# Fitting a nanobody to a helical face of a putative lysozyme

This site poses a problem of mixed chemistry: a helix exposes aromatic and aliphatic side chains among acidic ones, and a neighbouring strand adds more negative charge. A binder has to cover the nonpolar surface while leaving polar groups with water or a partner.

The target is a putative lysozyme: MSKYLISIEDSIKDILSTPIGSRVMLPQYGSRLFELIDRRVNDEFRADLSYFVIEAVQRWEKRVQIDEVKLISLRDHKLSFKILLTNGKEIGVEI

The starting binder is a nanobody: QVQLQESGGGLVQAGGSLRLSCAASGNTFRILAMGWYRQAPGKEREFVAAIFLQRGTLYADSVKGRFTISRDNAKNTVYLQMNSLKPEDTAVYYCASNRGDYWGQGTQVTVSS

Predicted starting complex, target first:
Amino acid sequence: MSKYLISIEDSIKDILSTPIGSRVMLPQYGSRLFELIDRRVNDEFRADLSYFVIEAVQRWEKRVQIDEVKLISLRDHKLSFKILLTNGKEIGVEI
Amino acid sequence: QVQLQESGGGLVQAGGSLRLSCAASGNTFRILAMGWYRQAPGKEREFVAAIFLQRGTLYADSVKGRFTISRDNAKNTVYLQMNSLKPEDTAVYYCASNRGDYWGQGTQVTVSS
């Protein structure tokens, strides 16, 4: 890597895969996505997914804004979704 | 620190339309999402629609194609346009910010057959 800064995509993945409270020195870092793992996939689930992703990324990754979050699947306790950024890039994430 | 004020409820015949409004005031800069929920007598509250800060919208399957959520950022107001209303849509409709950090007082929608 020619840069010493974490990429936007790696930063987003790190934020979203980190449960809030799990980092000793920064317990507010991360996301609430792990609240969704045992829930039924319904319309409220999809709304909460979008909210939790936008909340976490907007708080901790200031270089981008999110246009849309789309659920791909929830299988075998693996949550997969796609993030569309306002710059036109898409990021696939699995938690 | 955020007040939500709903309006636009009422009595309407099946097949008719209503438009609900939710005006947000106070410290609104932290609102990432606005949504509508409804609760019929004897039932649990259910999700109806949400609109997110940039552009995303989501709808419950039961209202998709009939209801439209929109917003006017200059007025800090979110709207729910309800078309092709059915008796099953009868409920108290609540506006909520950020999945329920703040709630409005509720507005009654009654759809007669």
């Amino acid at each position: 890597m020619s840069k010493y800064l974490i990429s936007i995509e790696d930063s987003i993945k790190d934020i979203l895969s980190t449960p809030i409270g799990s980092r000793v020195m920064l317990p507010q870092y991360g996301s609430r996505l792990f609240e969704l793992i045992d829930r039924r996939v319904n319309d409220e689930f999809r709304a909460d997914l979008s909210y939790f992703v936008i909340e976490a990324v907007q708080r901790w990754e200031k270089r981008v804004q999110i246009d849309e979050v789309k659920l791909i699947s929830l299988r075998d306790h693996k949550l997969s979704f796609k993030i569309l950024l306002t710059n036109g890039k898409e990021i696939g994430v699995e938690i | 620190q955020v007040q939500l004020q709903e309006s636009g409820g009422g009595l309407v015949q099946a097949g008719g339309s209503l438009r609900l409004s939710c005006a947000a005031s106070g410290n609104t800069f932290r609102i990432l999402a606005m949504g509508w929920y409804r609760q019929a007598p004897g039932k649990e509250r259910e999700f109806v629609a949400a609109i997110f800060l940039q552009r995303g919208t989501l709808y419950a399957d039961s209202v998709k194609g009939r209801f439209t959520i929109s917003r006017d950022n200059a007025k800090n107001t979110v709207y729910l346009q309800m078309n092709s209303l059915k008796p099953e849509d009868t409920a108290v409709y609540y506006c909520a910010s950020n999945r329920g950090d703040y709630w409005g007082q509720g507005t009654q929608v009654t759809v007669s057959s």

Every effect reflects the assessment of a modelled interface, so structures and outcomes are computed, not measured. Numbering is sequential along each chain, with no antibody scheme. Each round edits the reference, meaning the best design so far.

## The loops around target Tyr51

Round 1. Does the R99W variant outperform the reference?

Result: No, it is predicted to underperform by a wide margin. In the binder's CDR3, Arg99 forms a salt bridge with target Asp48 and lies against target Tyr51 and Phe52, though close to the like charges of target Arg32 and Arg39. With tryptophan, the binder cannot be placed reliably. The broad, rigid ring may not fit here.

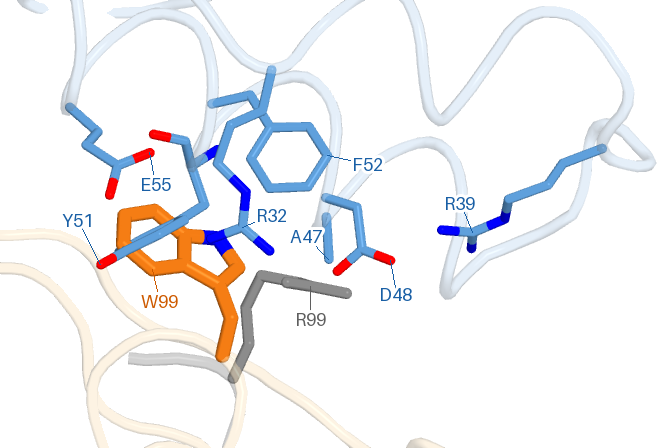
R99W laid onto the reference pose near target Asp48 and Tyr51, with the old side chain gray, the new one orange and target residues blue. Throughout, dashed lines are the polar contacts of just the one model drawn; only those that persist from model to model count as bonds in the text.

Round 2. Does L32I disrupt association with the target?

Result: No, predicted association is about the same. Leu32 in the binder's CDR1 rests on target Tyr51 and Glu55. Isoleucine keeps both contacts and also reaches target Ile54, but the extra contact brings no evident benefit, and the reference keeps leucine.

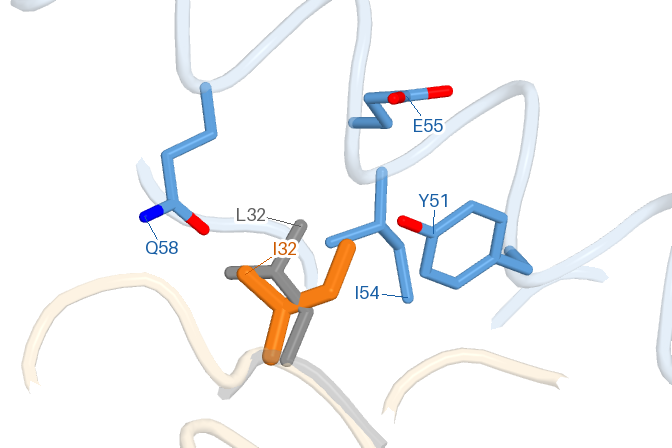
L32I beside target Tyr51, Ile54 and Glu55.

Round 3. Does F52V weaken binding?

Result: Yes, predicted binding falls sharply. The binder's Phe52, in CDR2, covers target Ser50, Tyr51 and Ile54. Valine leaves the complex without a dependable arrangement, probably because its short side chain cannot span this stretch of helix.

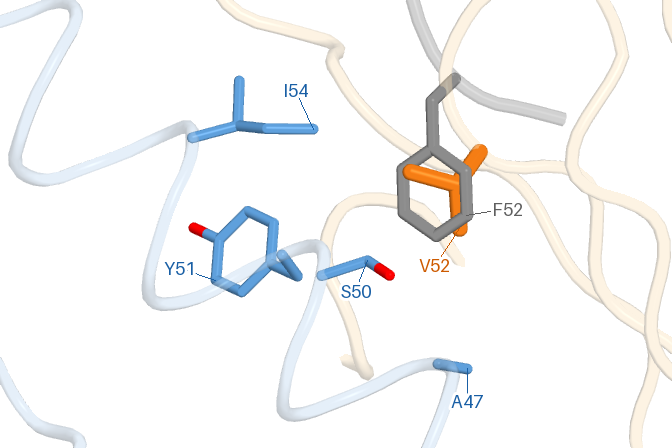
F52V facing target Ser50, Tyr51 and Ile54.

Round 4. Is it correct that L53M with R99D outperforms the reference?

Result: Incorrect; the pair is predicted to do far worse. Binder Leu53 in CDR2 only grazes target Gln58, whereas binder Arg99 pairs with target Asp48. The variant's placement is uncertain. The new aspartate could repel target Asp48, although this round cannot separate the edits.

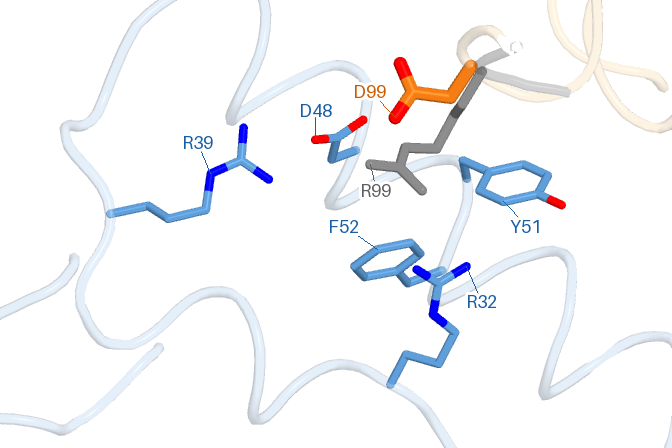
R99D near target Arg32, Arg39, Asp48 and Tyr51.

## CDR2 and its neighbours along the helix

Round 5. Do L58E and N98S disrupt association?

Result: Yes, modelled association is badly disrupted. In the reference, CDR2 Leu58 covers target Ala47 and CDR3 Asn98 leans on target Tyr51. The variant has no trustworthy pose. A charge against alanine's methyl group and a shorter reach toward the tyrosine could each contribute.

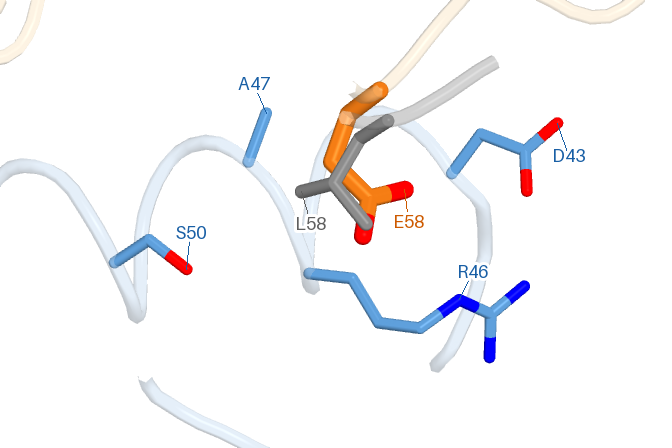
L58E beside target Asp43, Arg46 and Ala47.

Round 6. Do F52I and D101F weaken binding?

Result: Yes, binding is predicted to be much weaker. The binder gives up its ring over target Ser50, Tyr51 and Ile54, while the replaced CDR3 Asp101 has no consistent target contact. No clear binding mode emerges. This resembles round 3, but D101F may share the blame.

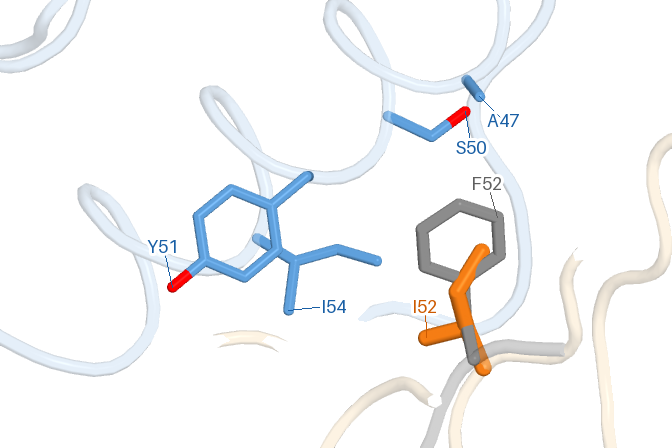
F52I laid onto the reference pose by target Ser50, Tyr51 and Ile54.

Round 7. Does the variant with F52G and G56T outperform the reference?

Result: No, its computed performance is far poorer. F52G removes the binder's ring from the helix altogether, and G56T adds a side chain where CDR2 just brushes target Asp67. The new contacts are unresolved. Lost packing and altered loop flexibility are both plausible causes.

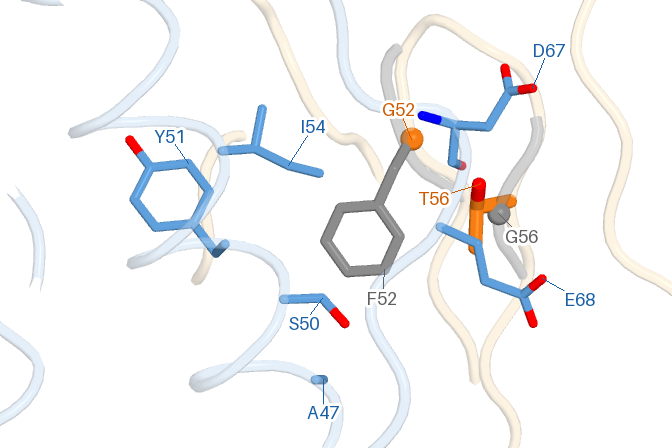
F52G and G56T laid onto the reference pose near target Tyr51, Ile54 and Asp67.

Round 8. Does L53P disrupt association?

Result: Yes, predicted association suffers. Binder Leu53 hardly meets target Gln58, so lost contact explains little, yet the proline variant has no settled position on the target. Proline restricts the backbone and may distort the loop next to binder Phe52.

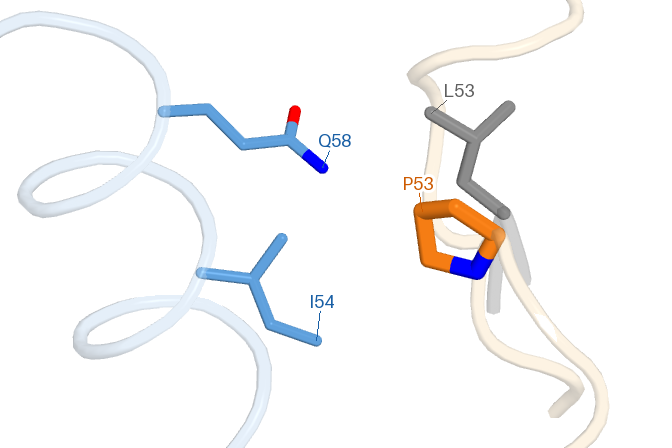
L53P near target Ile54 and Gln58.

Round 9. Do F52E and L58M weaken binding?

Result: Yes, the predicted loss is large. Binder Phe52 and Leu58 together cover the helix from target Ala47 to Ile54, and the variant cannot be positioned with confidence. Methionine remains nonpolar, but glutamate would bring a charge onto an oily patch, a likely cost that this pair does not isolate.

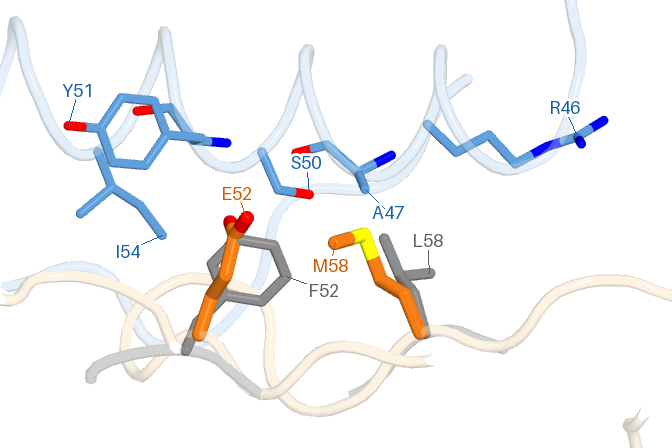
F52E and L58M laid onto the reference pose by target Ala47, Tyr51 and Ile54.

## CDR3 near target Asp48

Round 10. Is it correct that R99M outperforms the reference?

Result: Correct; it is predicted to bind better and becomes the reference. The binder loses its salt bridge to target Asp48 and its contact with target Phe52, but no longer holds a positive charge near target Arg32 and Arg39. Met99 settles against target Ala47 and Tyr51. Given the tryptophan result, a slender, flexible, neutral chain seems to suit this spot.

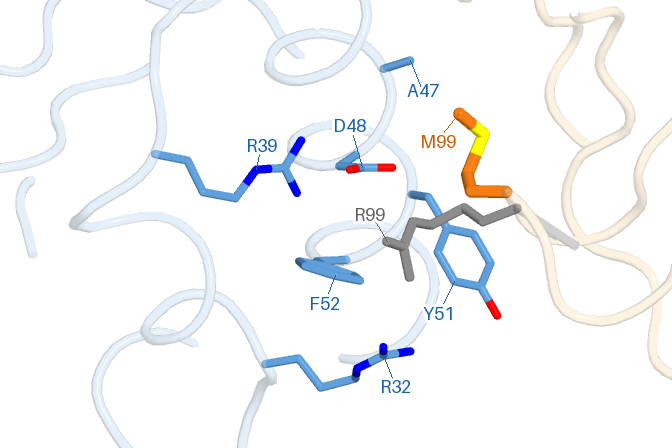
R99M among target Arg32, Arg39, Ala47, Asp48 and Tyr51.

## Between the helix and the strand

Round 11. Do L32I and G56L disrupt association?

Result: No, predicted association is promoted, and both edits carry forward. Binder Ile32 again adds target Ile54 to its contacts. Where Gly56 skims target Asp67, Leu56 lies against target Glu68. Elsewhere, binder Arg55 loses its packing and salt bridge with target Asp67, and binder Phe52 loses a contact with target Ala47. The neutral result of round 2 points toward Leu56 as the source of the gain, though that test uses an earlier reference.

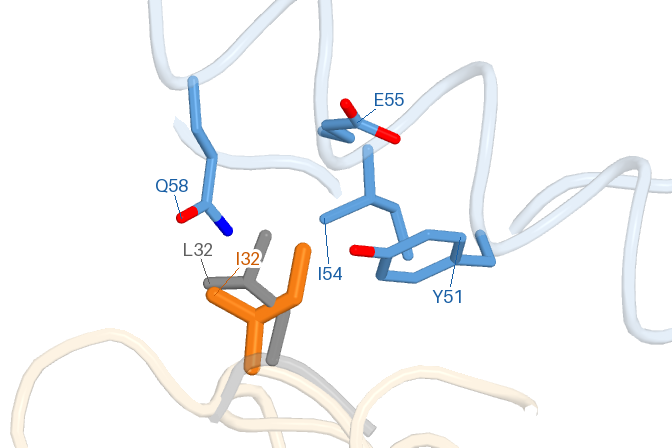
L32I against target Tyr51, Ile54 and Glu55.

Round 12. Do Q54L and L58I weaken binding?

Result: Yes, they are predicted to. In the current reference, CDR2 Gln54 hydrogen-bonds to target Gln58 and Gln65. Leucine cannot do so and only brushes target Gln65, Ile66 and Thr86. Binder Ile58 retains leucine's contact with target Ala47. The lost hydrogen bonds offer one explanation, but the changed branching at 58 may also matter.

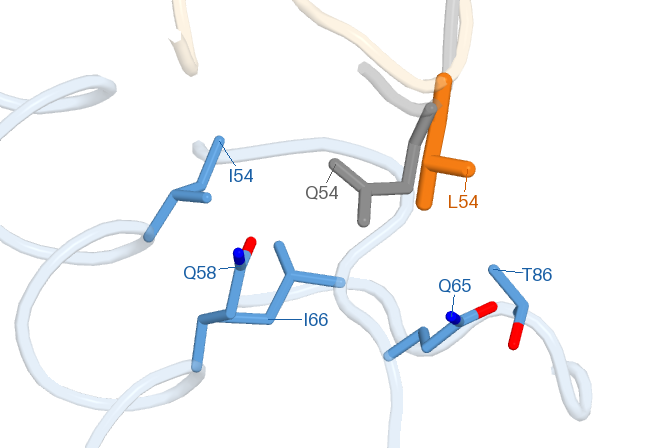
Q54L near target Gln58, Gln65, Ile66 and Thr86.

Round 13. Does the Q54N variant outperform the reference?

Result: Yes, its computed binding is better, and Asn54 is kept. The binder's shorter amide trades hydrogen bonds with target Gln58 and Gln65 for one to the backbone of target Ile66. Backbone groups usually move less than side chains, which may make this a better anchor.

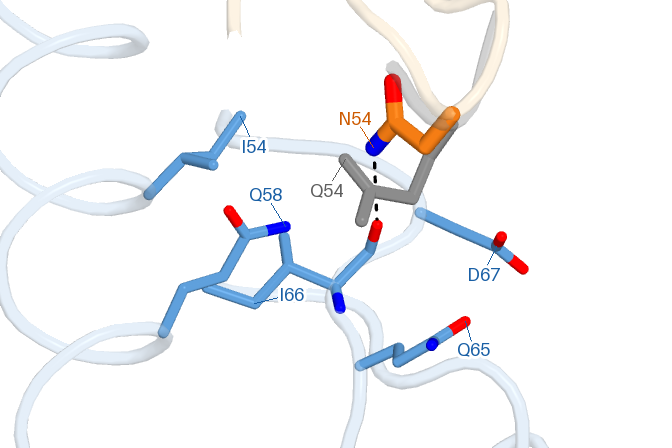
Q54N beside target Gln58, Gln65 and Ile66.

Round 14. Do L56F and L58V disrupt association?

Result: Yes, severely, according to the prediction. Binder Phe56 still meets target Glu68 and binder Val58 still meets target Ala47, just as the leucines do. These contacts do not explain the drop, and neither edit can be singled out.

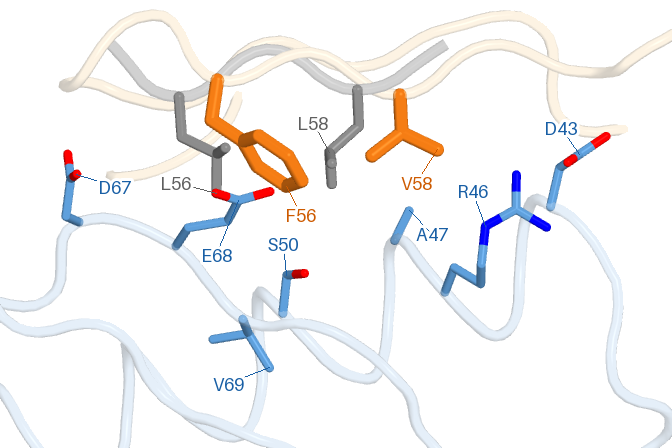
L56F and L58V with target Ala47, Asp67 and Glu68.

## The helix around target Glu55 and Gln58

Round 15. Does I32D weaken binding?

Result: Yes, expected binding is far weaker. Binder Ile32 fits against target Tyr51, Ile54 and Glu55, whereas aspartate keeps only a glancing contact with the tyrosine. It probably pays both for lost nonpolar packing and for placing an acid near target Glu55.

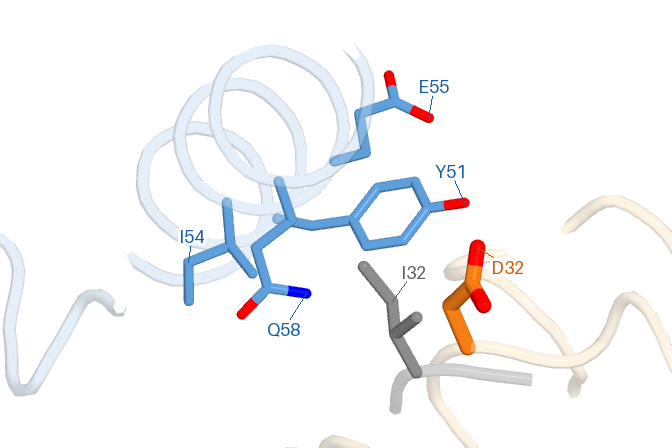
I32D facing target Tyr51, Ile54 and Glu55.

Round 16. Is it correct that I32V with L53N outperforms the reference?

Result: Correct; predicted binding improves, and both edits join the reference. Binder Val32 lets go of target Ile54 but stays on target Tyr51 and Glu55. Binder Leu53 has no stable partner at this stage, while Asn53 hydrogen-bonds to target Gln58. That bond is a plausible source of the gain, although neither edit is tested alone.

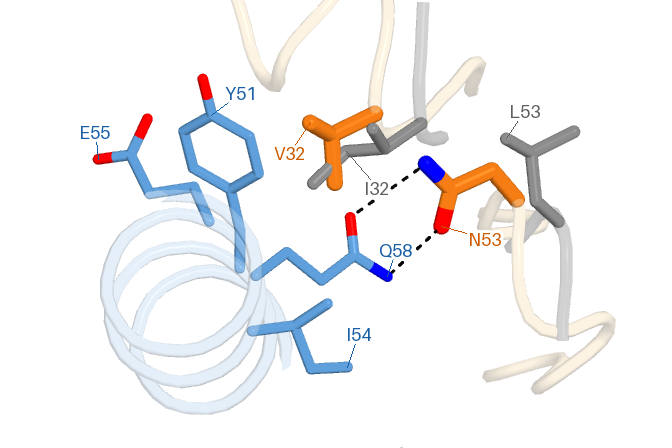
I32V and L53N by target Tyr51, Glu55 and Gln58.

## The rim of the CDR2 footprint

Round 17. Does L58F disrupt association?

Result: Yes, modelled association is greatly impaired. Binder Phe58 extends beyond target Ala47 to Asp43 and Arg46, and other contacts shift. Binder Val32 trades target Glu55 for Ile54, and new hydrogen bonds join binder Asn54 to the target Asp67 backbone and binder Asp101 to target Tyr51. However, binder Asn53 loses its bond to target Gln58, and binder Ala60 leaves target Asp43. The larger ring may force a poorer overall fit.

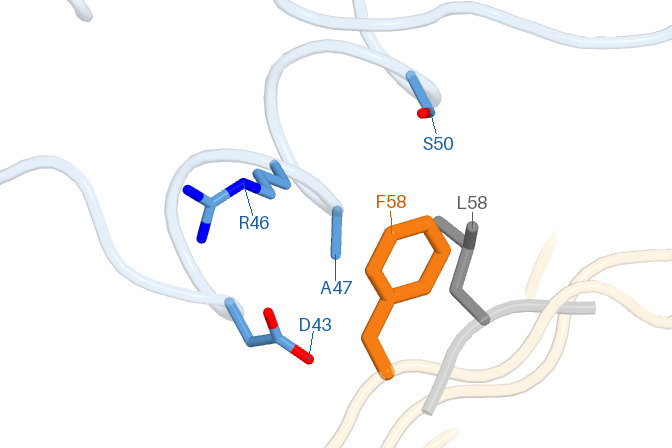
L58F over target Asp43, Arg46 and Ala47.

Round 18. Does N53D weaken binding?

Result: Yes, predicted binding declines. Binder Asp53 keeps asparagine's hydrogen bond to target Gln58, so the contacts alone give no reason. With shape nearly unchanged, the cost may come from adding negative charge near an already acidic surface.

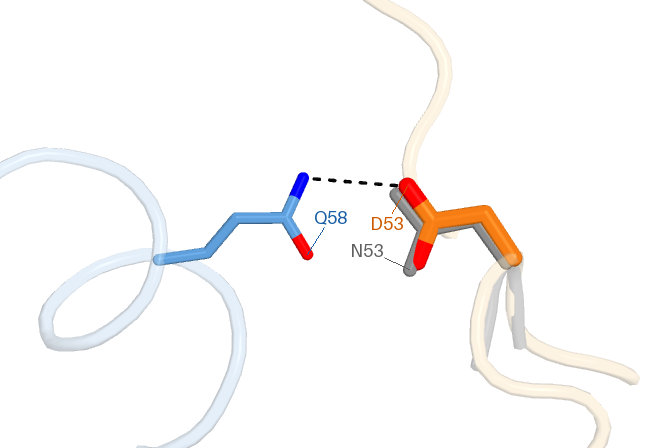
N53D next to target Gln58.

Round 19. Does the L56V variant outperform the reference?

Result: No, it is predicted to underperform. Binder Val56 contacts target Asp67 in place of Glu68. The binder's framework Arg45 gains a salt bridge with target Glu44, and its Arg30 is no longer close to target Arg59. Both changes look helpful, so leucine's longer reach may matter more.

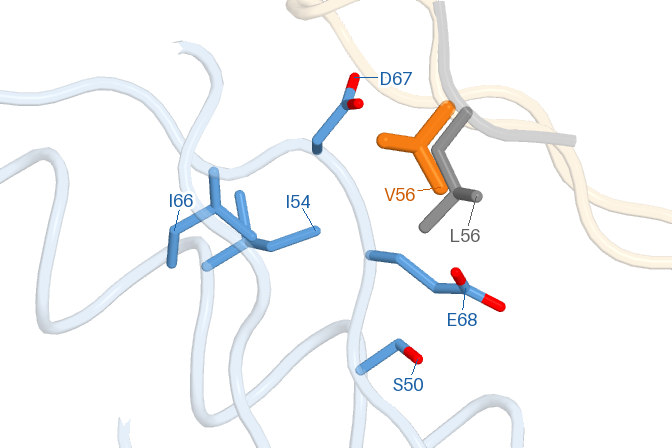
L56V near target Ile66, Asp67 and Glu68.

## The whole interface

The best design overall is the reference from round 16: QVQLQESGGGLVQAGGSLRLSCAASGNTFRIVAMGWYRQAPGKEREFVAAIFNNRLTLYADSVKGRFTISRDNAKNTVYLQMNSLKPEDTAVYYCASNMGDYWGQGTQVTVSS

It carries L32V, L53N, Q54N, G56L and R99M. Its interface is modelled with confidence, and it is predicted to bind far better than the starting nanobody.

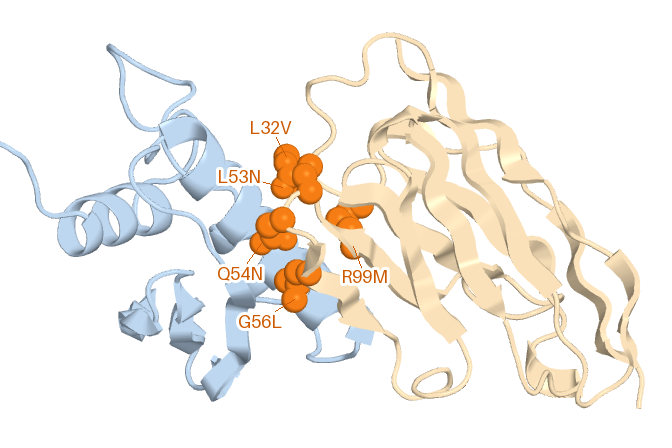
The final complex, with the target pale blue, the binder pale orange and side chains that differ from the start as orange spheres.

The predictions favor well-fitted nonpolar cover over target Ala47, Tyr51 and Ile54. On the binder, that means an aromatic Phe52, a flexible Met99, leucine at 58 and an aliphatic side chain at 32. Binder Asn98 also meets target Tyr51, while framework Phe47, Ala60 and Asp61 sit around target Asp43, though their individual contributions are untested.

At the rim, the predictions favor short neutral amides: binder Asn53 for target Gln58, and binder Asn54 for the backbone of target Ile66. Leucine at binder position 56 reaches target Glu68 and is preferred to valine.

They disfavor shrinking binder Phe52, large rings at 58 or 99, acids at 32 or 53, and proline at 53. Extra contacts and salt bridges alone are poor guides on this target: designs can lose a salt bridge and still improve in predicted binding, or gain one and fall behind.